# Nanobody designs against a Planococcaceae universal stress protein

The target was a universal stress protein from Planococcaceae.

Target sequence: MYKKILVAVDGSENSKRAGKHAAHLAAISKDTEVTVVYVSDFDEDSQEKVHDGGQLEFELSRKKKMQSIREQLELNETFYKIEVMHGRPAPVIIEMANEGEFDLVVIGSRGLNPVSKILLGGVSQKVVNHSHCPVLVVK

Starting nanobody, numbered sequentially along the chain: QVQLQESGGGLVQAGGSLRLSCKASGIIVNRYFMTWYRQAPGKERELVALISSKGVIATVDSVKGRFTISRDNVQNTVYLEMNNLKPEDTAVYYCNAQLSRGRLNYWGQGTQVTVSS

Predicted complex (target, then binder):
């Protein structure tokens, strides 16, 4: 059904559940591949930044946040890539979805009210509003 | 006929700089999703940096603060400015252009970057 799925994660529980849903969808077809993207912005980099000697440790910390989706994709033998990127999260995700090879975006809701399904975080709201391909929002 | 021609690679010592160019013909780069990839021997091709048709830029974490992607619409060229090069940056660097969610997808032949210590 879907050939290329973009999963946007940030280490939150919503994004972990989004990753599991994407892995389930990818398991339906052997031809489906998944790109997991983590986009850090300036504020996150400033809070977590260490001196140059910590560049490798910084990368490992971010990749560890994606451990659950990595494990699920490997269990299903899904072709996947993990991309840790720097840029503005919503614009980057939107442009990857609209201009790249992706035919589905999967993202966590980052809801402000856990009992309300209409409340989206800033990044997920922008992705829903501007993505040209289908968007699966996971609470 | 669409052609992407990478240039600017070579041998450089660690800490050095190179600027890669991807000159396009048959397409207009500012209408395409332009990406630099690289592939080291025995490894899979990996994303390095992207610039969308709307000018949205992202780089991978491993080159943060060292590599800059840019676009010159007059020269119809996409650049990758590489500073503070490390031996781990040794690879063949490829330019890629995509439109229409990958229905139009073009690759250059690559340019070798070799960083010695």
């Amino acid at each position: 059904m879907y050939k290329k799925i973009l999963v946007a994660v940030d280490g939150s529980e919503n994004s972990k559940r989004a990753g599991k849903h994407a892995a389930h969808l990818a398991a339906i077809s052997k031809d489906t591949e998944v790109t997991v993207v983590y986009v850090s912005d300036f504020d996150e980099d400033s809070q977590e930044k260490v001196h140059d000697g910590g560049q490798l440790e910084f990368e490992l910390s971010r990749k560890k946040k994606m451990q659950s989706i990595r494990e699920q994709l490997e269990l299903n033998e899904t072709f996947y890539k993990i991309e840790v990127m720097h840029g503005r999260p919503a614009p980057v995700i939107i442009e990857m979805a609209n201009e790249g090879e992706f035919d589905l975006v999967v993202i966590g809701s980052r809801g402000l009210n856990p009992v309300s399904k209409i409340l989206l975080g800033g990044v997920s709201q922008k992705v829903v509003n501007h993505s040209h391909c289908p968007v699966l929002v996971v609470k | 006929q669409v052609q992407l021609q990478e240039s600017g690679g070579g041998l450089v010592q660690a800490g050095g700089s190179l600027r890669l160019s991807c000159k396009a013909s048959g397409i207009i780069v500012n209408r395409y999703f332009m990406t630099w990839y690289r592939q080291a021997p025995g490894k899979e091709r990996e994303l390095v940096a992207l610039i969308s048709s709307k000018g949205v830029i992202a780089t991978v974490d491993s080159v943060k603060g060292r590599f800059t992607i840019s676009r010159d619409n007059v020269q119809n060229t996409v650049y990758l400015e590489m500073n503070n090069l490390k031996p781990e940056d040794t690879a063949v660097y490829y330019c890629n252009a995509q439109l229409s969610r990958g229905r139009l997808n073009y690759w250059g032949q690559g340019t070798q970057v070799t960083v010695s210590s």

All structures and effects on binding described here were predicted by computation, and none was measured.

## The CDR loops and the target helix

The mutant I28L + S100G was predicted to bind more tightly than the starting nanobody and became the working design. Neither position, in CDR1 and CDR3 respectively, held a steady contact with the target before or after. Contacts therefore did not explain the gain, although glycine may have let CDR3 bend more easily.

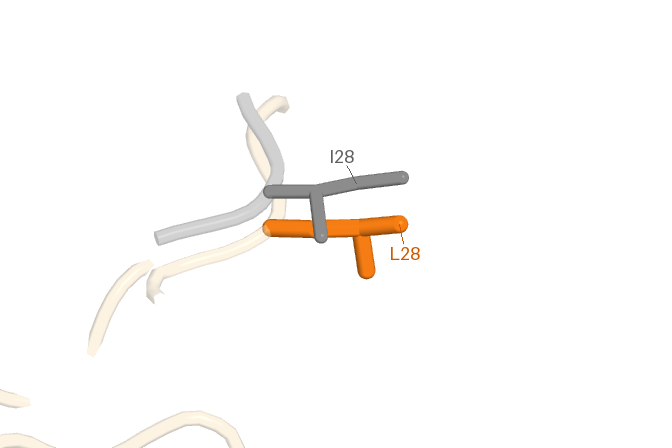
I28L, with no target residue near enough to draw; close-ups show old side chains in gray, new ones in orange and target residues in blue. Each close-up shows one of several predicted models, with close polar atoms joined by dashes; the text goes by what most predictions agree on, which may be fewer bonds.

F33I + S53T + V56W was predicted to impair binding severely, leaving no reliable pose. Binder Phe33 had rested against Glu95, Met96 and Glu99 of the target helix, Ser53 had grazed Glu99, and Val56 had fitted against Pro91, Val92 and Glu95. Tryptophan may have been too large for that last site.

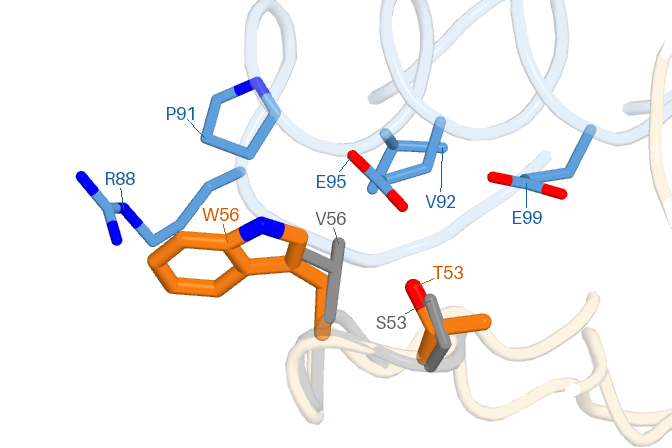
V56W and S53T, laid onto the earlier pose, near target Pro91, Val92, Glu95 and Glu99.

Predicted binding was also greatly reduced for F33W + S53V + K54L, which could not be placed confidently. The mutations enlarged the ring against the helix and removed both a hydroxyl near target Glu99 and the salt bridge from binder Lys54 to target Glu95. Hydrocarbon side chains plausibly suited these acidic neighbors poorly.

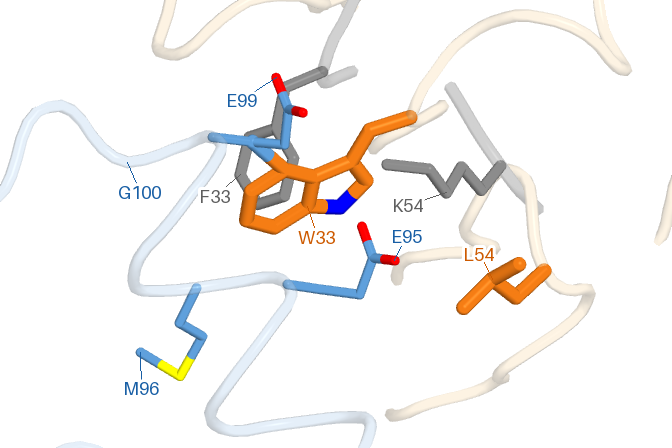
F33W and K54L near target Glu95, Met96 and Glu99.

The CDR3 mutant Q98N + R101M + G102A was predicted to bind far more weakly and had no dependable pose. Binder Gln98 and Gly102 had only brushed the loop at the end of the target helix, while Arg101 had hydrogen-bonded to the backbone of target Phe102. Methionine offered neither that bond nor a positive charge for this acidic region.

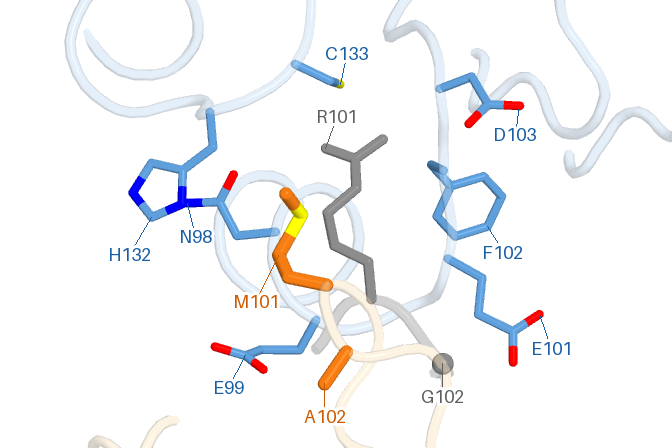
R101M and G102A, laid onto the earlier pose, near target Glu99, Glu101 and Phe102.

## CDR2 between the target strand and helix

L50V + Q98K was predicted to impair binding. Binder Leu50 had lain against Met85 on the target strand, and the shorter valine lost steady contact. Lys98 settled against target Glu101, framework Val60 picked up Met85, and binder Lys64 no longer sat near the like-charged target Arg62. Those changes apparently did not compensate.

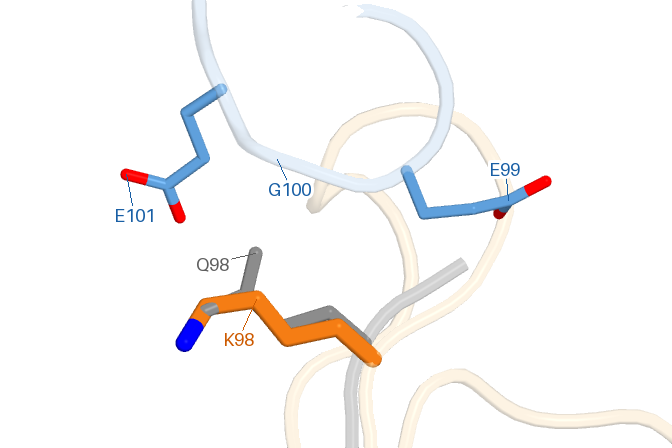
Q98K near target Glu99, Gly100 and Glu101.

Predicted binding was reduced for V56A + T59A + Q98K too. Binder Ala56 still met target Pro91 and Glu95 but no longer reached Val92, suggesting a poorer hydrophobic fit. Ala59 kept threonine's main-chain hydrogen bond to target His86, and Lys98, like the glutamine before it, only skimmed the target's glutamates.

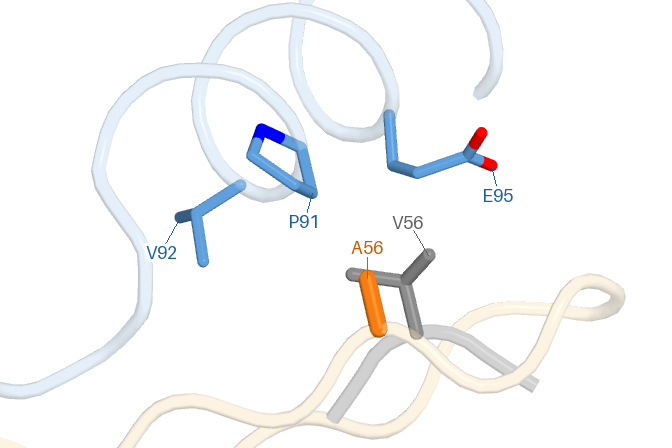
V56A near target Pro91, Val92 and Glu95.

F33I + V56I + T59V was predicted to bind much more weakly, with no trustworthy pose. It removed the binder's ring from the helix, added bulk beside target Pro91 and Val92, and took the hydroxyl from the residue paired with target His86. Each change was modest, and their effects could not be separated.

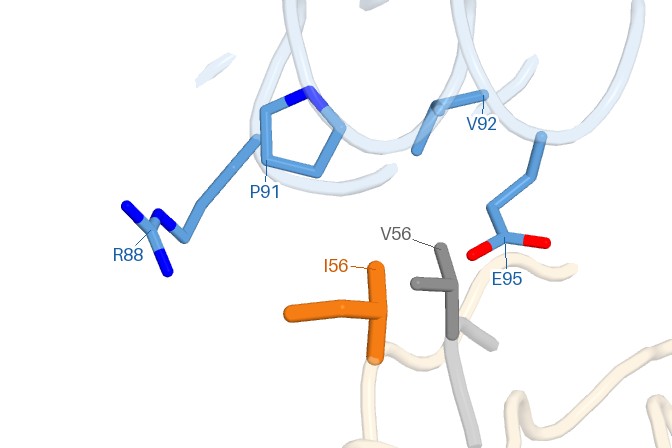
V56I near target Arg88, Pro91, Val92 and Glu95.

With F33Y + T59I, predicted binding was sharply reduced and the pose again became uncertain. Tyrosine added a hydroxyl to a ring already pressed against target Glu95, Met96 and Glu99, perhaps crowding it. Binder Ile59 could in principle have kept the backbone bond to target His86, so that contact offered no clear explanation.

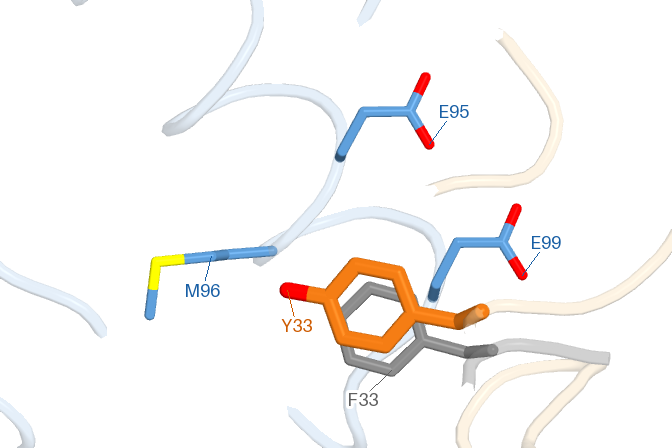
F33Y near target Glu95, Met96 and Glu99.

F33R + L50I was predicted to impair binding greatly. Despite its complementary charge, binder Arg33 only grazed target Glu95 and Glu99 and lost phenylalanine's contact with Met96. Ile50 made only faint contact with target Met85, where leucine had fitted closely. A new hydrogen bond from binder Asp61 to target Ser40 apparently could not offset the looser packing.

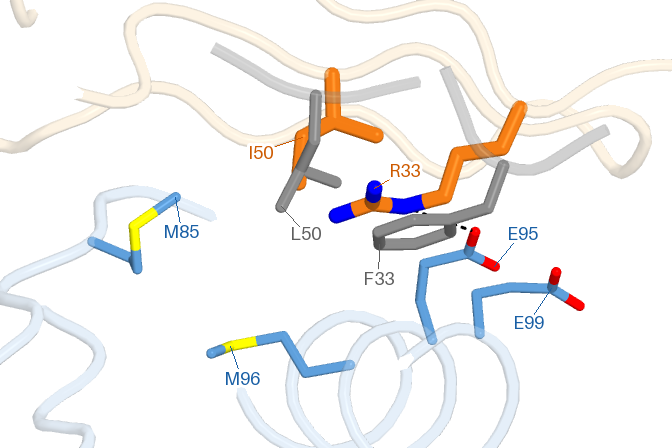
F33R and L50I near target Met85, Glu95, Met96 and Glu99.

## The rim around target Glu99

Predicted binding was essentially unchanged by L28I + L99G + G102R, and the working design was kept. Binder positions 28 and 99 stayed clear of the target, and Arg102 lost glycine's light contacts. The backbone of binder Ser53 gained a hydrogen bond to target Glu99, while Arg101 lost its bond to target Phe102, possibly an even exchange.

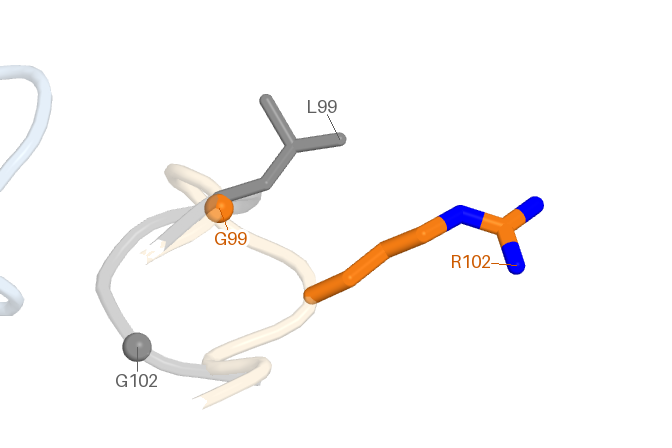
G102R and L99G, with the old binder laid onto the new pose and no target residue near enough to draw.

Y32F + I57T was predicted to improve binding and was carried forward. In CDR1, Phe32 brushed target Glu99, where tyrosine had made no steady contact. In CDR2, Thr57 kept isoleucine's light contacts with target His86, Gly87 and Val92. The backbone of binder Ser53 gained a hydrogen bond to Glu99 and Phe33 drew away from target Glu95, so the benefit may have come from a small repositioning.

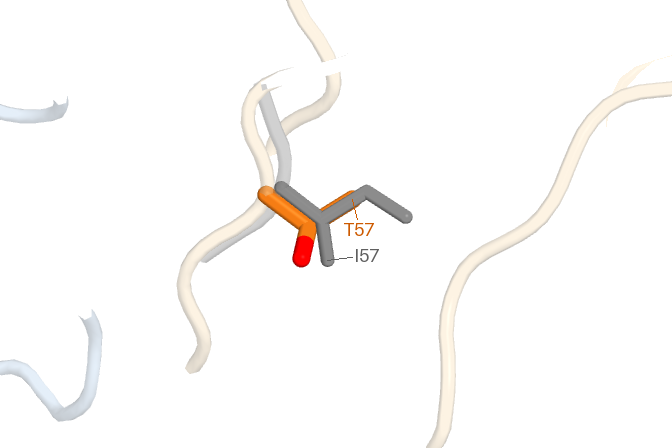
I57T, with no target residue near enough to draw.

T59R + R101N was predicted to bind far more weakly than this new working design. Binder Arg59 kept the main-chain bond to target His86 and added side-chain packing there. Asn101 lost arginine's hydrogen bond to target Phe102 and merely grazed that loop. The shorter reach and missing charge may have mattered.

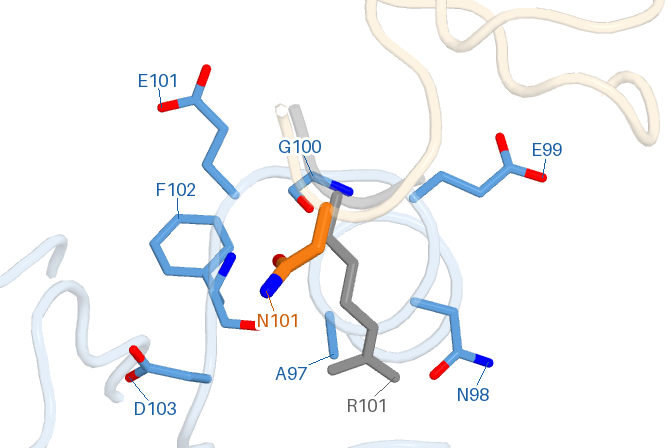
R101N near target Glu99, Gly100, Glu101 and Phe102.

Predicted binding was heavily reduced by K54N + R101L, and no convincing pose emerged. Binder Lys54 had lain against target Glu95, and Arg101 had bonded to the backbone of target Phe102. Removing two positive charges from a binder facing so many glutamates was a plausible cause.

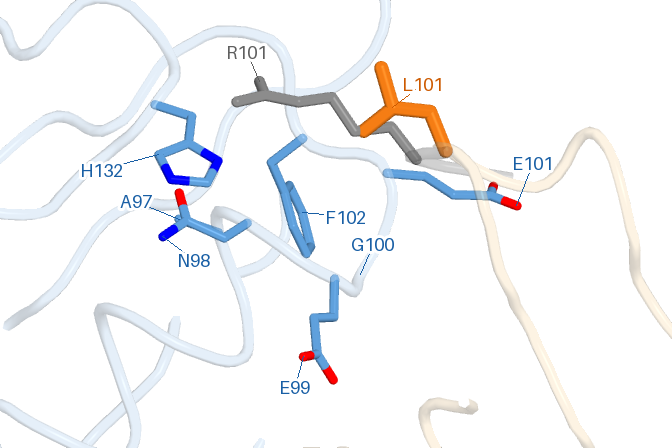
R101L near target Glu99, Glu101 and Phe102.

The mutant F33L + L99Q + G102R was predicted to bind more tightly and became the working design. Binder Leu33 kept phenylalanine's packing on target Glu99 but left Met96. Gln99 lightly touched Glu99, which leucine had not, and Arg102 gave up glycine's glancing contacts. Binder Gly100 formed a main-chain hydrogen bond with Glu99, while Arg101 lost its bond to target Phe102. CDR3 may thus have found a better seat on the helix end, though no single mutation could be credited.

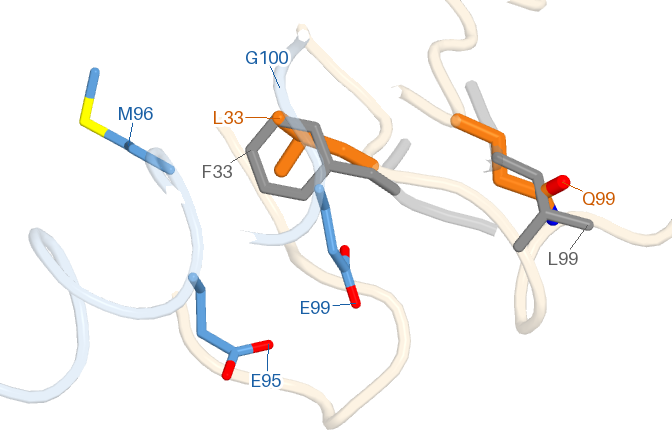
F33L and L99Q near target Glu95, Met96, Glu99 and Gly100.

Q98Y + Q99K + G100Y was predicted to impair binding severely and gave no reliable pose. Binder Gln98 and Gln99 had skimmed target Glu99, and Gly100 had bonded to its backbone. Two aromatic rings probably hindered so close an approach.

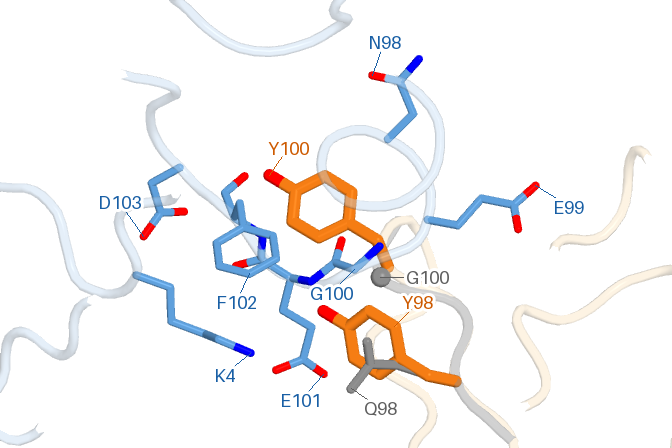
Q98Y and G100Y, laid onto the earlier pose, near target Glu99, Gly100 and Glu101.

## Hydrogen bonds along the target helix

For V56A + Q98M, predicted binding was greatly reduced. Binder Ala56 retained only a slight contact with target Pro91, losing Val92 and Glu95, while Met98 pressed more closely than glutamine on target Gly100 and Glu101. Binder Ser52 lost its hydrogen bond to Glu95, Ser53 switched its bonds from target Glu99 to Glu95, and Leu33 gained contact with Glu95. This suggested that the binder had slipped along the helix.

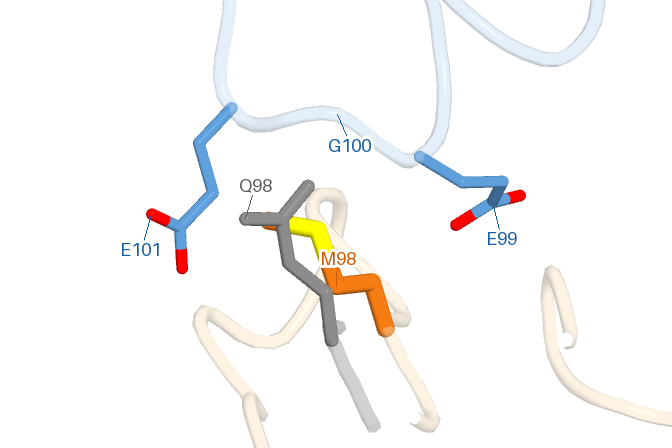
Q98M near target Glu99, Gly100 and Glu101.

S52K + S53R + A58Q was predicted to bind much more weakly, with no credible pose. Binder Ser52 and Ser53 had hydrogen-bonded to target Glu95 and Glu99, and Ala58 had nestled against target Met85 and Val92. The longer replacements probably lacked room, even though two carried a complementary charge.

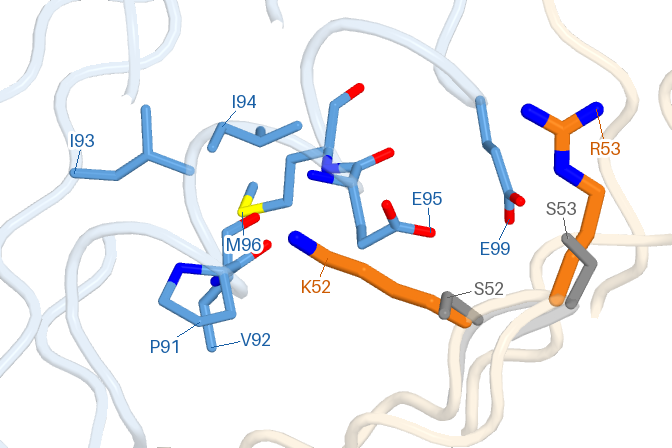
S53R and S52K, laid onto the earlier pose, near target Val92, Glu95, Met96 and Glu99.

The reversions L33F + T57I + G100S were predicted to impair binding. Binder Phe33 regained target Glu95 and Met96, Ile57 added a light touch on target His86, and Asp61 gained packing and a hydrogen bond there. Binder Ser100 lay against target Glu99 and bonded to the backbone of target Gly100, but glycine's main-chain bond to Glu99 was gone. That bond may have been worth more than the added contacts.

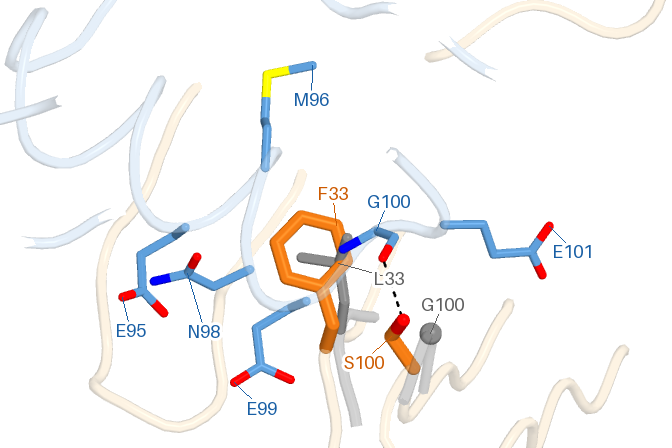
L33F and G100S near target Glu95, Met96, Glu99 and Gly100.

## The whole interface

The best design carried I28L + Y32F + F33L + I57T + L99Q + S100G + G102R. It was predicted to bind far more tightly than the starting nanobody, and its interface was modelled with confidence.

Final sequence: QVQLQESGGGLVQAGGSLRLSCKASGILVNRFLMTWYRQAPGKERELVALISSKGVTATVDSVKGRFTISRDNVQNTVYLEMNNLKPEDTAVYYCNAQQGRRRLNYWGQGTQVTVSS

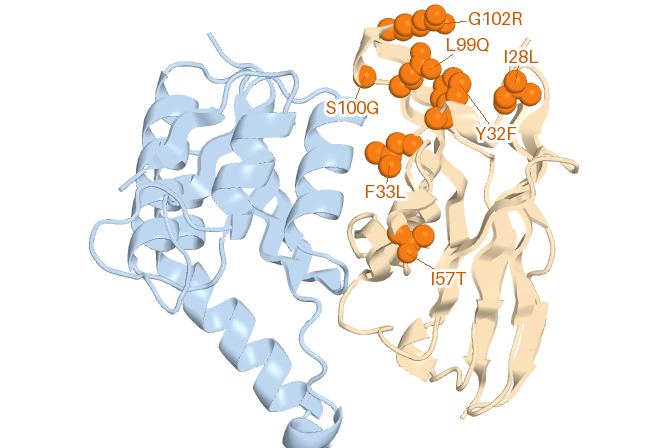
The final complex, with the target in pale blue, the binder in pale orange and side chains that differ from the start as orange spheres.

On the target strand, the predictions favored keeping binder Leu47 against Glu83 and Met85, Leu50 against Met85 and nearby Met96, and a small Ala58 between Met85 and Val92. Binder Thr59 and Asp61 made main-chain bonds to target His86 and Val84. Asp61 also formed a salt bridge with target Arg62, and binder Lys64 lay against His86.

Along the helix, the predictions favored compact side chains: binder Val56 on target Pro91 and Val92, and serines at 52 and 53 bonding to target Glu95 and Glu99, with Lys54 alongside Glu95. At Glu99, the preferred combination was binder Leu33 for packing and Gly100 for a close backbone approach.

Since mutations always came in groups, the cautions were inferences. The predictions argued against resizing binder Val56, putting branched isoleucine or valine at 50, using larger rings or arginine at 33, and enlarging the serines. Every mutant that replaced binder Lys54, Thr59, Gln98 or Arg101 also fared worse, although Arg101's hydrogen bond was itself dispensable. Overall, the predictions favored preserving the strand and helix contacts and refining their edges over adding bulk or positive charge at the center.